# Mutating an antibody Fv against phosphoenolpyruvate--glycerone phosphotransferase

The target was phosphoenolpyruvate--glycerone phosphotransferase from Bacillota, possibly a single domain of it.

Target sequence: MSTGILIVSHSEKLAQGLVELVSEMGNENVIIREAGGTSDGRLGTDAVRIQEALESSDFENCKSILIYCDLGSSIISSEMAIEMIDDDDLTEKIHLVDCPLVEGAFTGVVQASVTDDVDEIINVSKQARDMHKGDDA

Starting Fv, numbered sequentially along each chain: VH: EVQLVESGGGLVQPGGSLRLSCAASGFTFSLYAMHWVRQAPGKGLEWVAAIDPDDGDTYYADSVKGRFTISADTSKNTAYLQMNSLRAEDTAVYYCSRDESVLVLDVWGQGTLVTVSS VL: DIQMTQSPSSLSASVGDRVTITCRASQDDVKVVAWYQQKPGKAPKLLIYSNRRLHSGVPSRFSGSRSGTDFTLTISSLQPEDFATYYCQQQWDYPVTFGQGTKVEIK

All structures and binding outcomes here were computed, not measured.

## Heavy-chain V102E

Heavy-chain V102, in CDR-H3, lay against the target's I76 and M80. The short version for V102E: likely better binding than the starting design.

The glutamate kept those contacts and added a hydrogen bond to target S77, while neighbouring heavy-chain S101 also engaged the target. Its methylene groups probably stood in for valine while its tip reached a polar partner. This candidate became the working design.

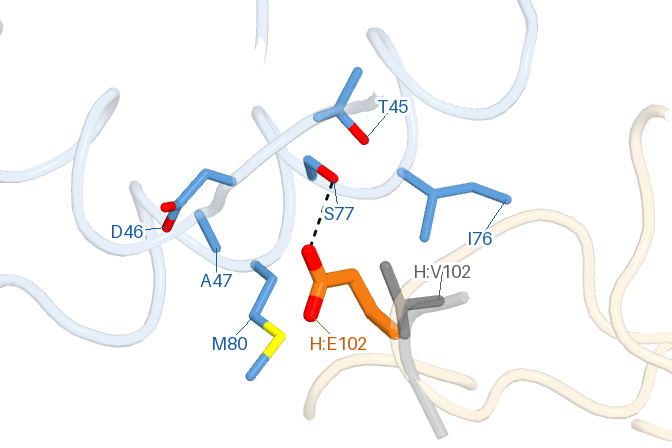
Heavy-chain V102E near target I76, S77 and M80, with the old side chain gray, the new one orange and target residues blue. Each close-up shows one of several predicted models, with close polar atoms joined by dashes; the text goes by what most predictions agree on, which may be fewer bonds.

## Heavy-chain E100T + E102Q

In CDR-H3, heavy-chain E100 touched target G72 and S73 and hydrogen-bonded to their backbone, while E102 contacted I76, S77 and M80. Here is what the pair did in the prediction: it lowered affinity.

T100 touched only target I76, and Q102 kept the S77 hydrogen bond but left I76. Losing the backbone hydrogen bonds was a plausible cost, though either mutation could have been responsible. Neither was kept.

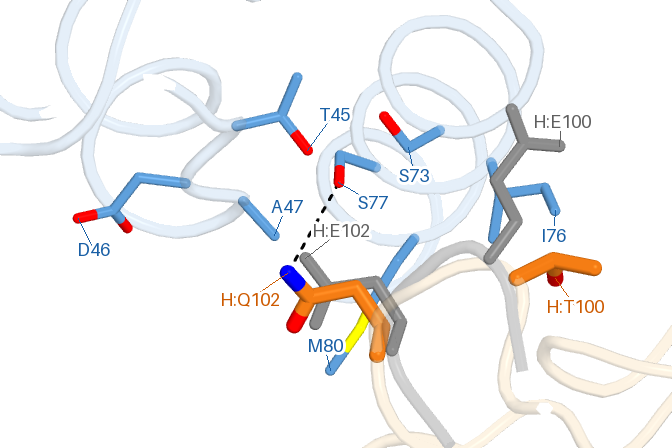
Heavy-chain E100T + E102Q beside target S73, I76, S77 and M80.

## Heavy-chain S101T + light-chain Y49S

Heavy-chain S101, in CDR-H3, hydrogen-bonded to target T45 and S77 and touched S73 and I76. Light-chain Y49, a framework residue, rested on target E79 and hydrogen-bonded to it. In this double mutant, predicted target binding was diminished.

T101 kept the packing without the hydrogen bonds, and S49 made no lasting contact. Serine was probably too short to reach target E79, and the branched threonine may have crowded the loop, but their effects could not be separated. Both were dropped.

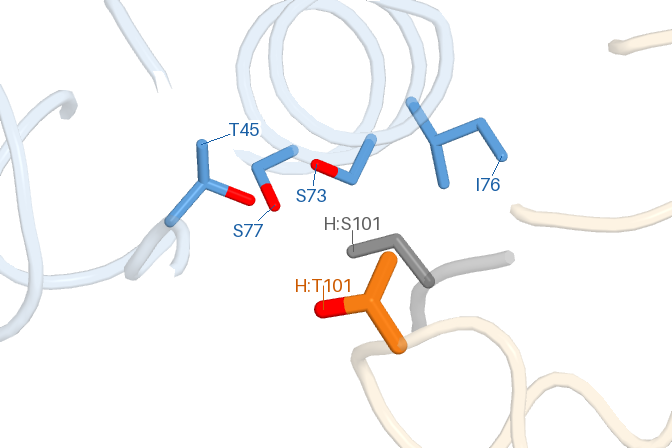
Heavy-chain S101T among target T45, S73, I76 and S77.

## Light-chain R52Y

Light-chain R52, in CDR-L2, lay against target E83 and formed a salt bridge with it. R52Y was flagged as probably far looser than the working design.

Tyrosine still touched E83 and hydrogen-bonded to it, but the salt bridges from light-chain R53 to target E83 and from light-chain R66 to target D86 also disappeared. A neutral ring seemed a poor substitute for positive charge at this acidic patch, so arginine stayed.

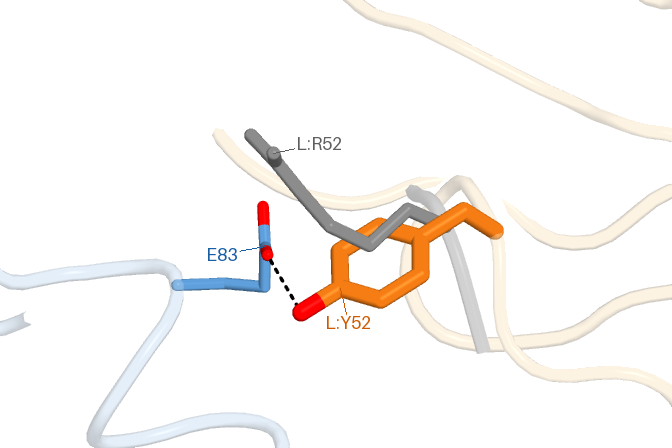
Light-chain R52Y next to target E83.

## Heavy-chain S101A

Heavy-chain S101 still offered hydrogen bonds to target T45 and S77 while touching S73 and I76. After S101A, the predicted affinity was higher.

Alanine gave up the hydrogen bonds and kept the packing. Burying a hydroxyl means stripping water from it, and serine's bonds may not have repaid that cost. A small nonpolar side chain apparently suited the site, and S101A joined the working design.

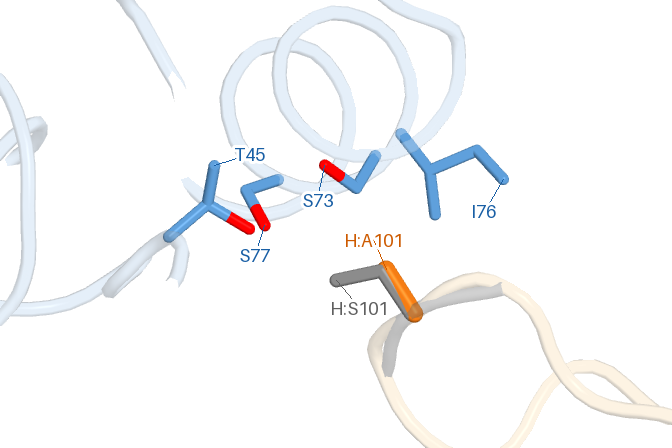
Heavy-chain S101A with target T45, S73, I76 and S77.

## Heavy-chain E102D + light-chain K31Y

Heavy-chain E102 spanned target I76, S77 and M80. Light-chain K31, in CDR-L1, touched target M84 and formed a salt bridge with D86. This variant was predicted to bind far worse.

The complex could not be modelled reliably, so there were no new contacts to interpret. Aspartate has less reach than glutamate and tyrosine lacks lysine's charge, and either could have mattered. The candidate was set aside.

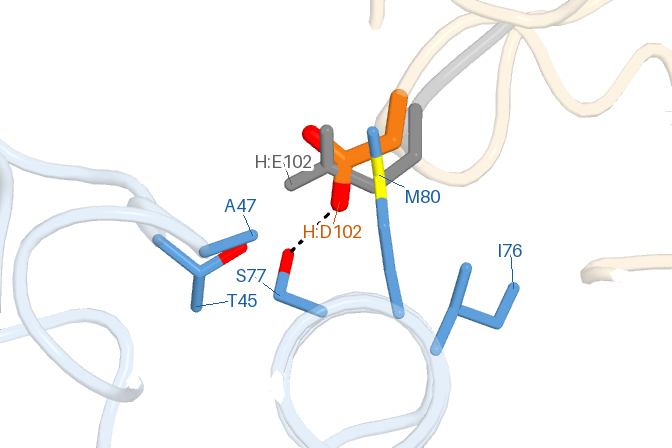
Heavy-chain E102D near target I76, S77 and M80.

## Light-chain R53M

Light-chain R53, in CDR-L2, leaned on target E79 and formed a salt bridge with E83. The short version for R53M: likely no change in binding.

Methionine kept the E79 contact without the salt bridge. New contacts arose between light-chain N51 and target E83, and between heavy-chain D54 and target L43. The charge may have been dispensable because light-chain R52 already paired with E83. The working design was unchanged.

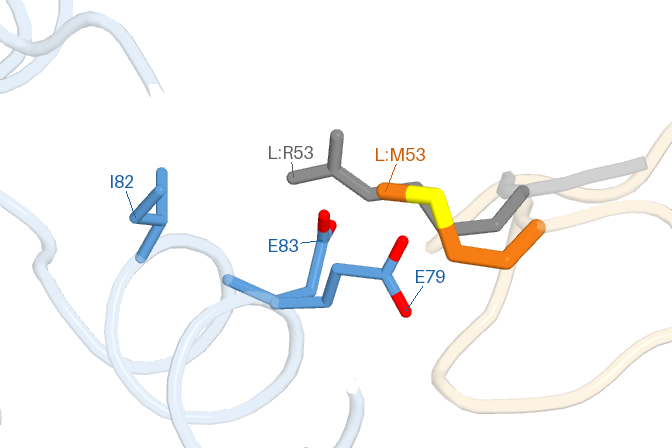
Light-chain R53M facing target E79, I82 and E83.

## Heavy-chain E100Q + light-chain K31R

Heavy-chain E100 hydrogen-bonded to the backbone of target G72 and S73, and light-chain K31 contacted target M84 and D86. Together, these mutations lowered the computed affinity.

R31 preserved the D86 salt bridge and hydrogen-bonded to the M84 backbone. Q100, like the earlier threonine, shifted to target I76. This hinted that a carboxylate best suited the backbone at G72 and S73, although position 100 was never mutated alone. Neither mutation was carried forward.

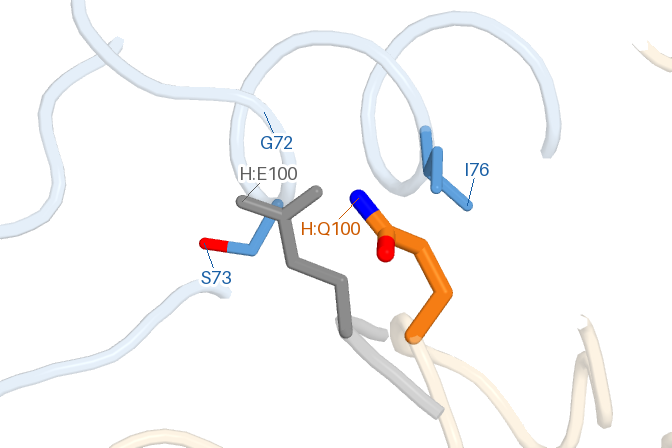
Heavy-chain E100Q beside target G72, S73 and I76.

## Heavy-chain D55Y + light-chain Y49R

Heavy-chain D55, in CDR-H2, touched target R42 and formed a salt bridge with it, while light-chain Y49 hydrogen-bonded to target E79. In this mutant, modelled target binding was enhanced.

Y55 lay against R42 and hydrogen-bonded to the backbone of target L43, and R49 formed a salt bridge with E79. An aromatic ring can pack well on arginine, and a positive charge complements glutamate, so either mutation or both may have helped. Both entered the working design.

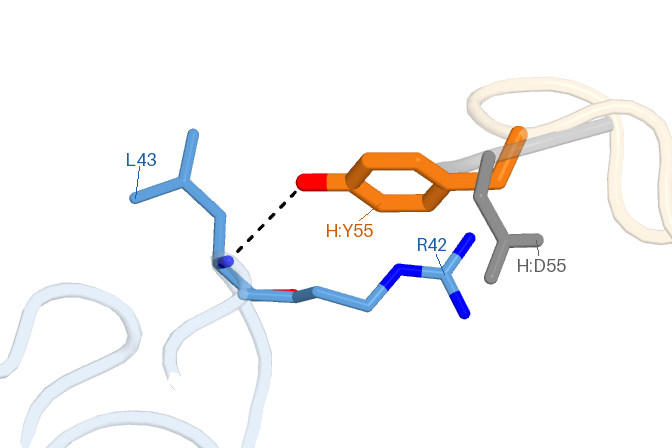
Heavy-chain D55Y alongside target R42 and L43.

## Heavy-chain E102R

Heavy-chain E102 packed against target I76 and M80 and hydrogen-bonded to S77. E102R was flagged as probably looser than the working design.

Arginine retained the hydrophobic contacts but lost S77. The salt bridges from light-chain K31 to target D86 and from light-chain R53 to target E83 also vanished. The longer, oppositely charged side chain may have shifted the fit across the interface. Glutamate was retained.

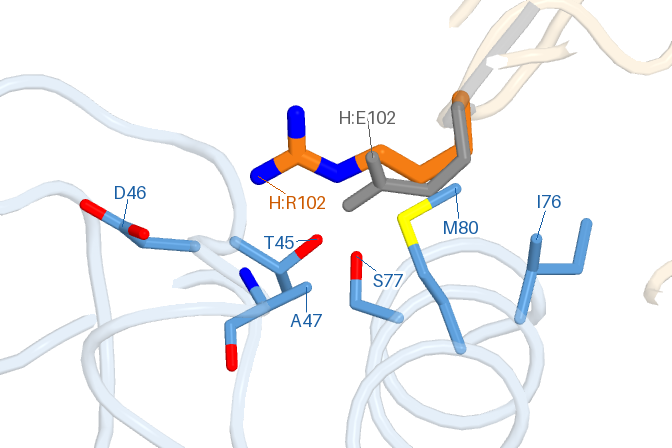
Heavy-chain E102R near target I76, S77 and M80.

## Light-chain S50Y

Light-chain S50, in CDR-L2, only grazed target I76, E79, M80 and E83. After S50Y, the expected affinity was much lower.

Tyrosine pressed against all those residues, but heavy-chain E100 lost target G72 and S73, and heavy-chain E102 lost I76. The ring probably acted as a wedge that displaced CDR-H3, gaining local contact at the expense of the overall fit. Serine stayed.

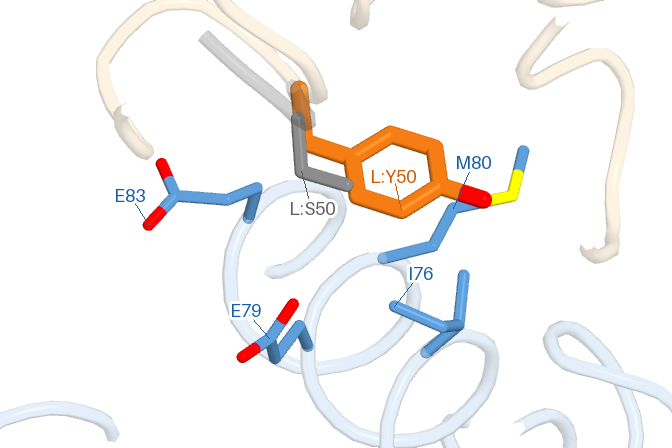
Light-chain S50Y amid target I76, E79, M80 and E83.

## Light-chain R53Y

Light-chain R53 still touched target E79 and paired with E83. The R53Y variant was predicted to bind about as well as the working design.

Tyrosine rested on both glutamates, and light-chain N51 gained a hydrogen bond to target E83. As with methionine, losing the salt bridge had no clear cost, which suggested that packing was enough here. The mutation was not adopted.

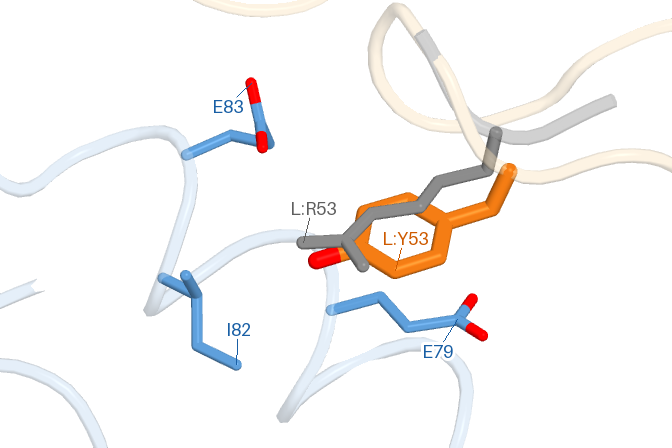
Light-chain R53Y facing target E79, I82 and E83.

## Light-chain R49K

Light-chain R49 formed a salt bridge with target E79. The short version for R49K: likely worse binding.

Lysine touched target I76 instead of E79, and heavy-chain E100 moved from target G72 and S73 to I76. Positive charge alone appeared insufficient, perhaps because the salt bridge needed arginine's longer reach and broad guanidinium group. Arginine remained in the working design.

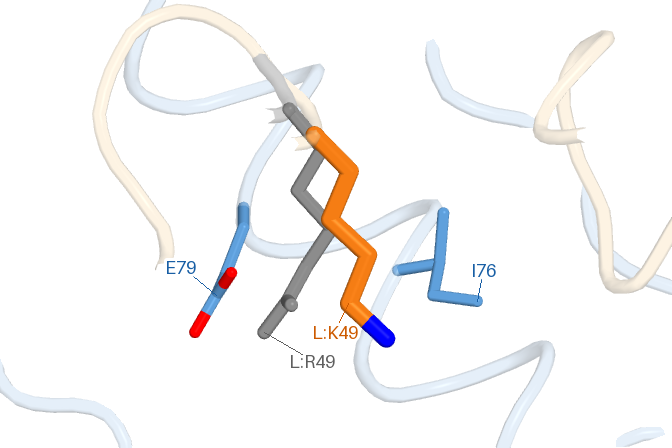
Light-chain R49K with target I76 and E79.

## Light-chain V32R

Light-chain V32, in CDR-L1, sat against target M80. In the prediction, V32R sharply lowered affinity.

No dependable model of the complex emerged, so contacts could not explain the result. A long, charged side chain may not have fitted where valine met methionine. The candidate was discarded.

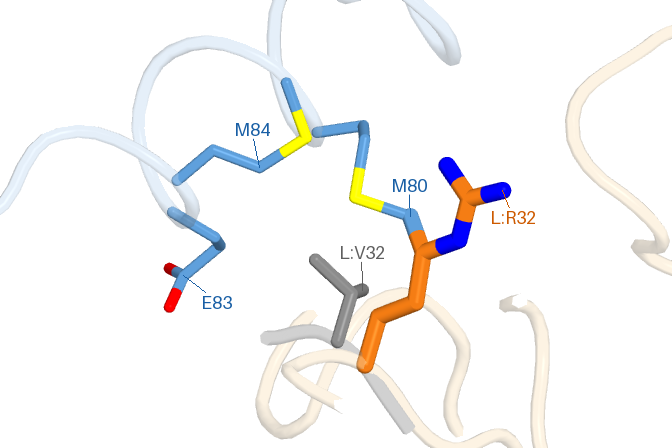
Light-chain V32R near target M80, E83 and M84.

## The final design and what the target wants

The best design combined heavy-chain D55Y + S101A + V102E with light-chain Y49R. Its interface was modelled with confidence, and it was predicted to bind far better than the starting Fv.

Final sequence: VH: EVQLVESGGGLVQPGGSLRLSCAASGFTFSLYAMHWVRQAPGKGLEWVAAIDPDYGDTYYADSVKGRFTISADTSKNTAYLQMNSLRAEDTAVYYCSRDEAELVLDVWGQGTLVTVSS VL: DIQMTQSPSSLSASVGDRVTITCRASQDDVKVVAWYQQKPGKAPKLLIRSNRRLHSGVPSRFSGSRSGTDFTLTISSLQPEDFATYYCQQQWDYPVTFGQGTKVEIK

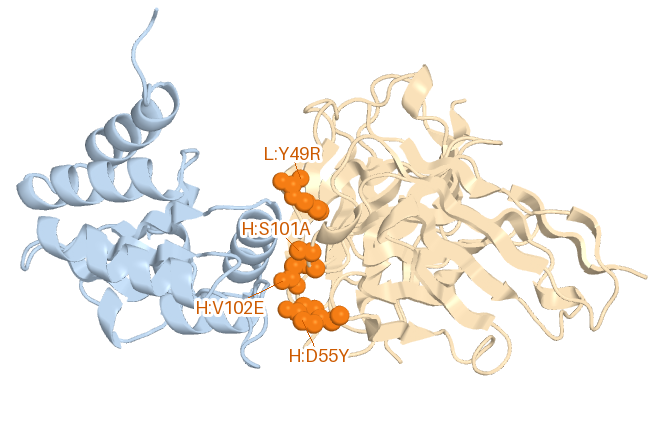
The whole final complex, with the target pale blue, the binder pale orange and side chains that differ from the start as orange spheres.

The predictions favored a closely fitted CDR-H3. Heavy-chain position 102 did best with glutamate, spanning target I76, S77 and M80, and position 101 with a small alanine. Glutamate at heavy-chain 100, against target G72 and S73, also seemed preferred, though it was replaced only in double mutants. Heavy-chain Y55 and D57 met target R42 with a ring and a negative charge, but Y55's contribution was never isolated.

On the light chain, the predictions favored positive side chains facing the target's acidic residues, especially arginine at 49 for E79 and at 52 for E83. Light-chain K31 and R66 paired with target D86, V32 and W92 covered target M80, and W92 also reached M84. Light-chain position 53 tolerated arginine, methionine or tyrosine.

The changes to avoid, by these predictions, were a bulky ring at light-chain 50, a long charged side chain at light-chain 32, loss of the charge at light-chain 52, lysine at light-chain 49, and charge reversal at heavy-chain 102.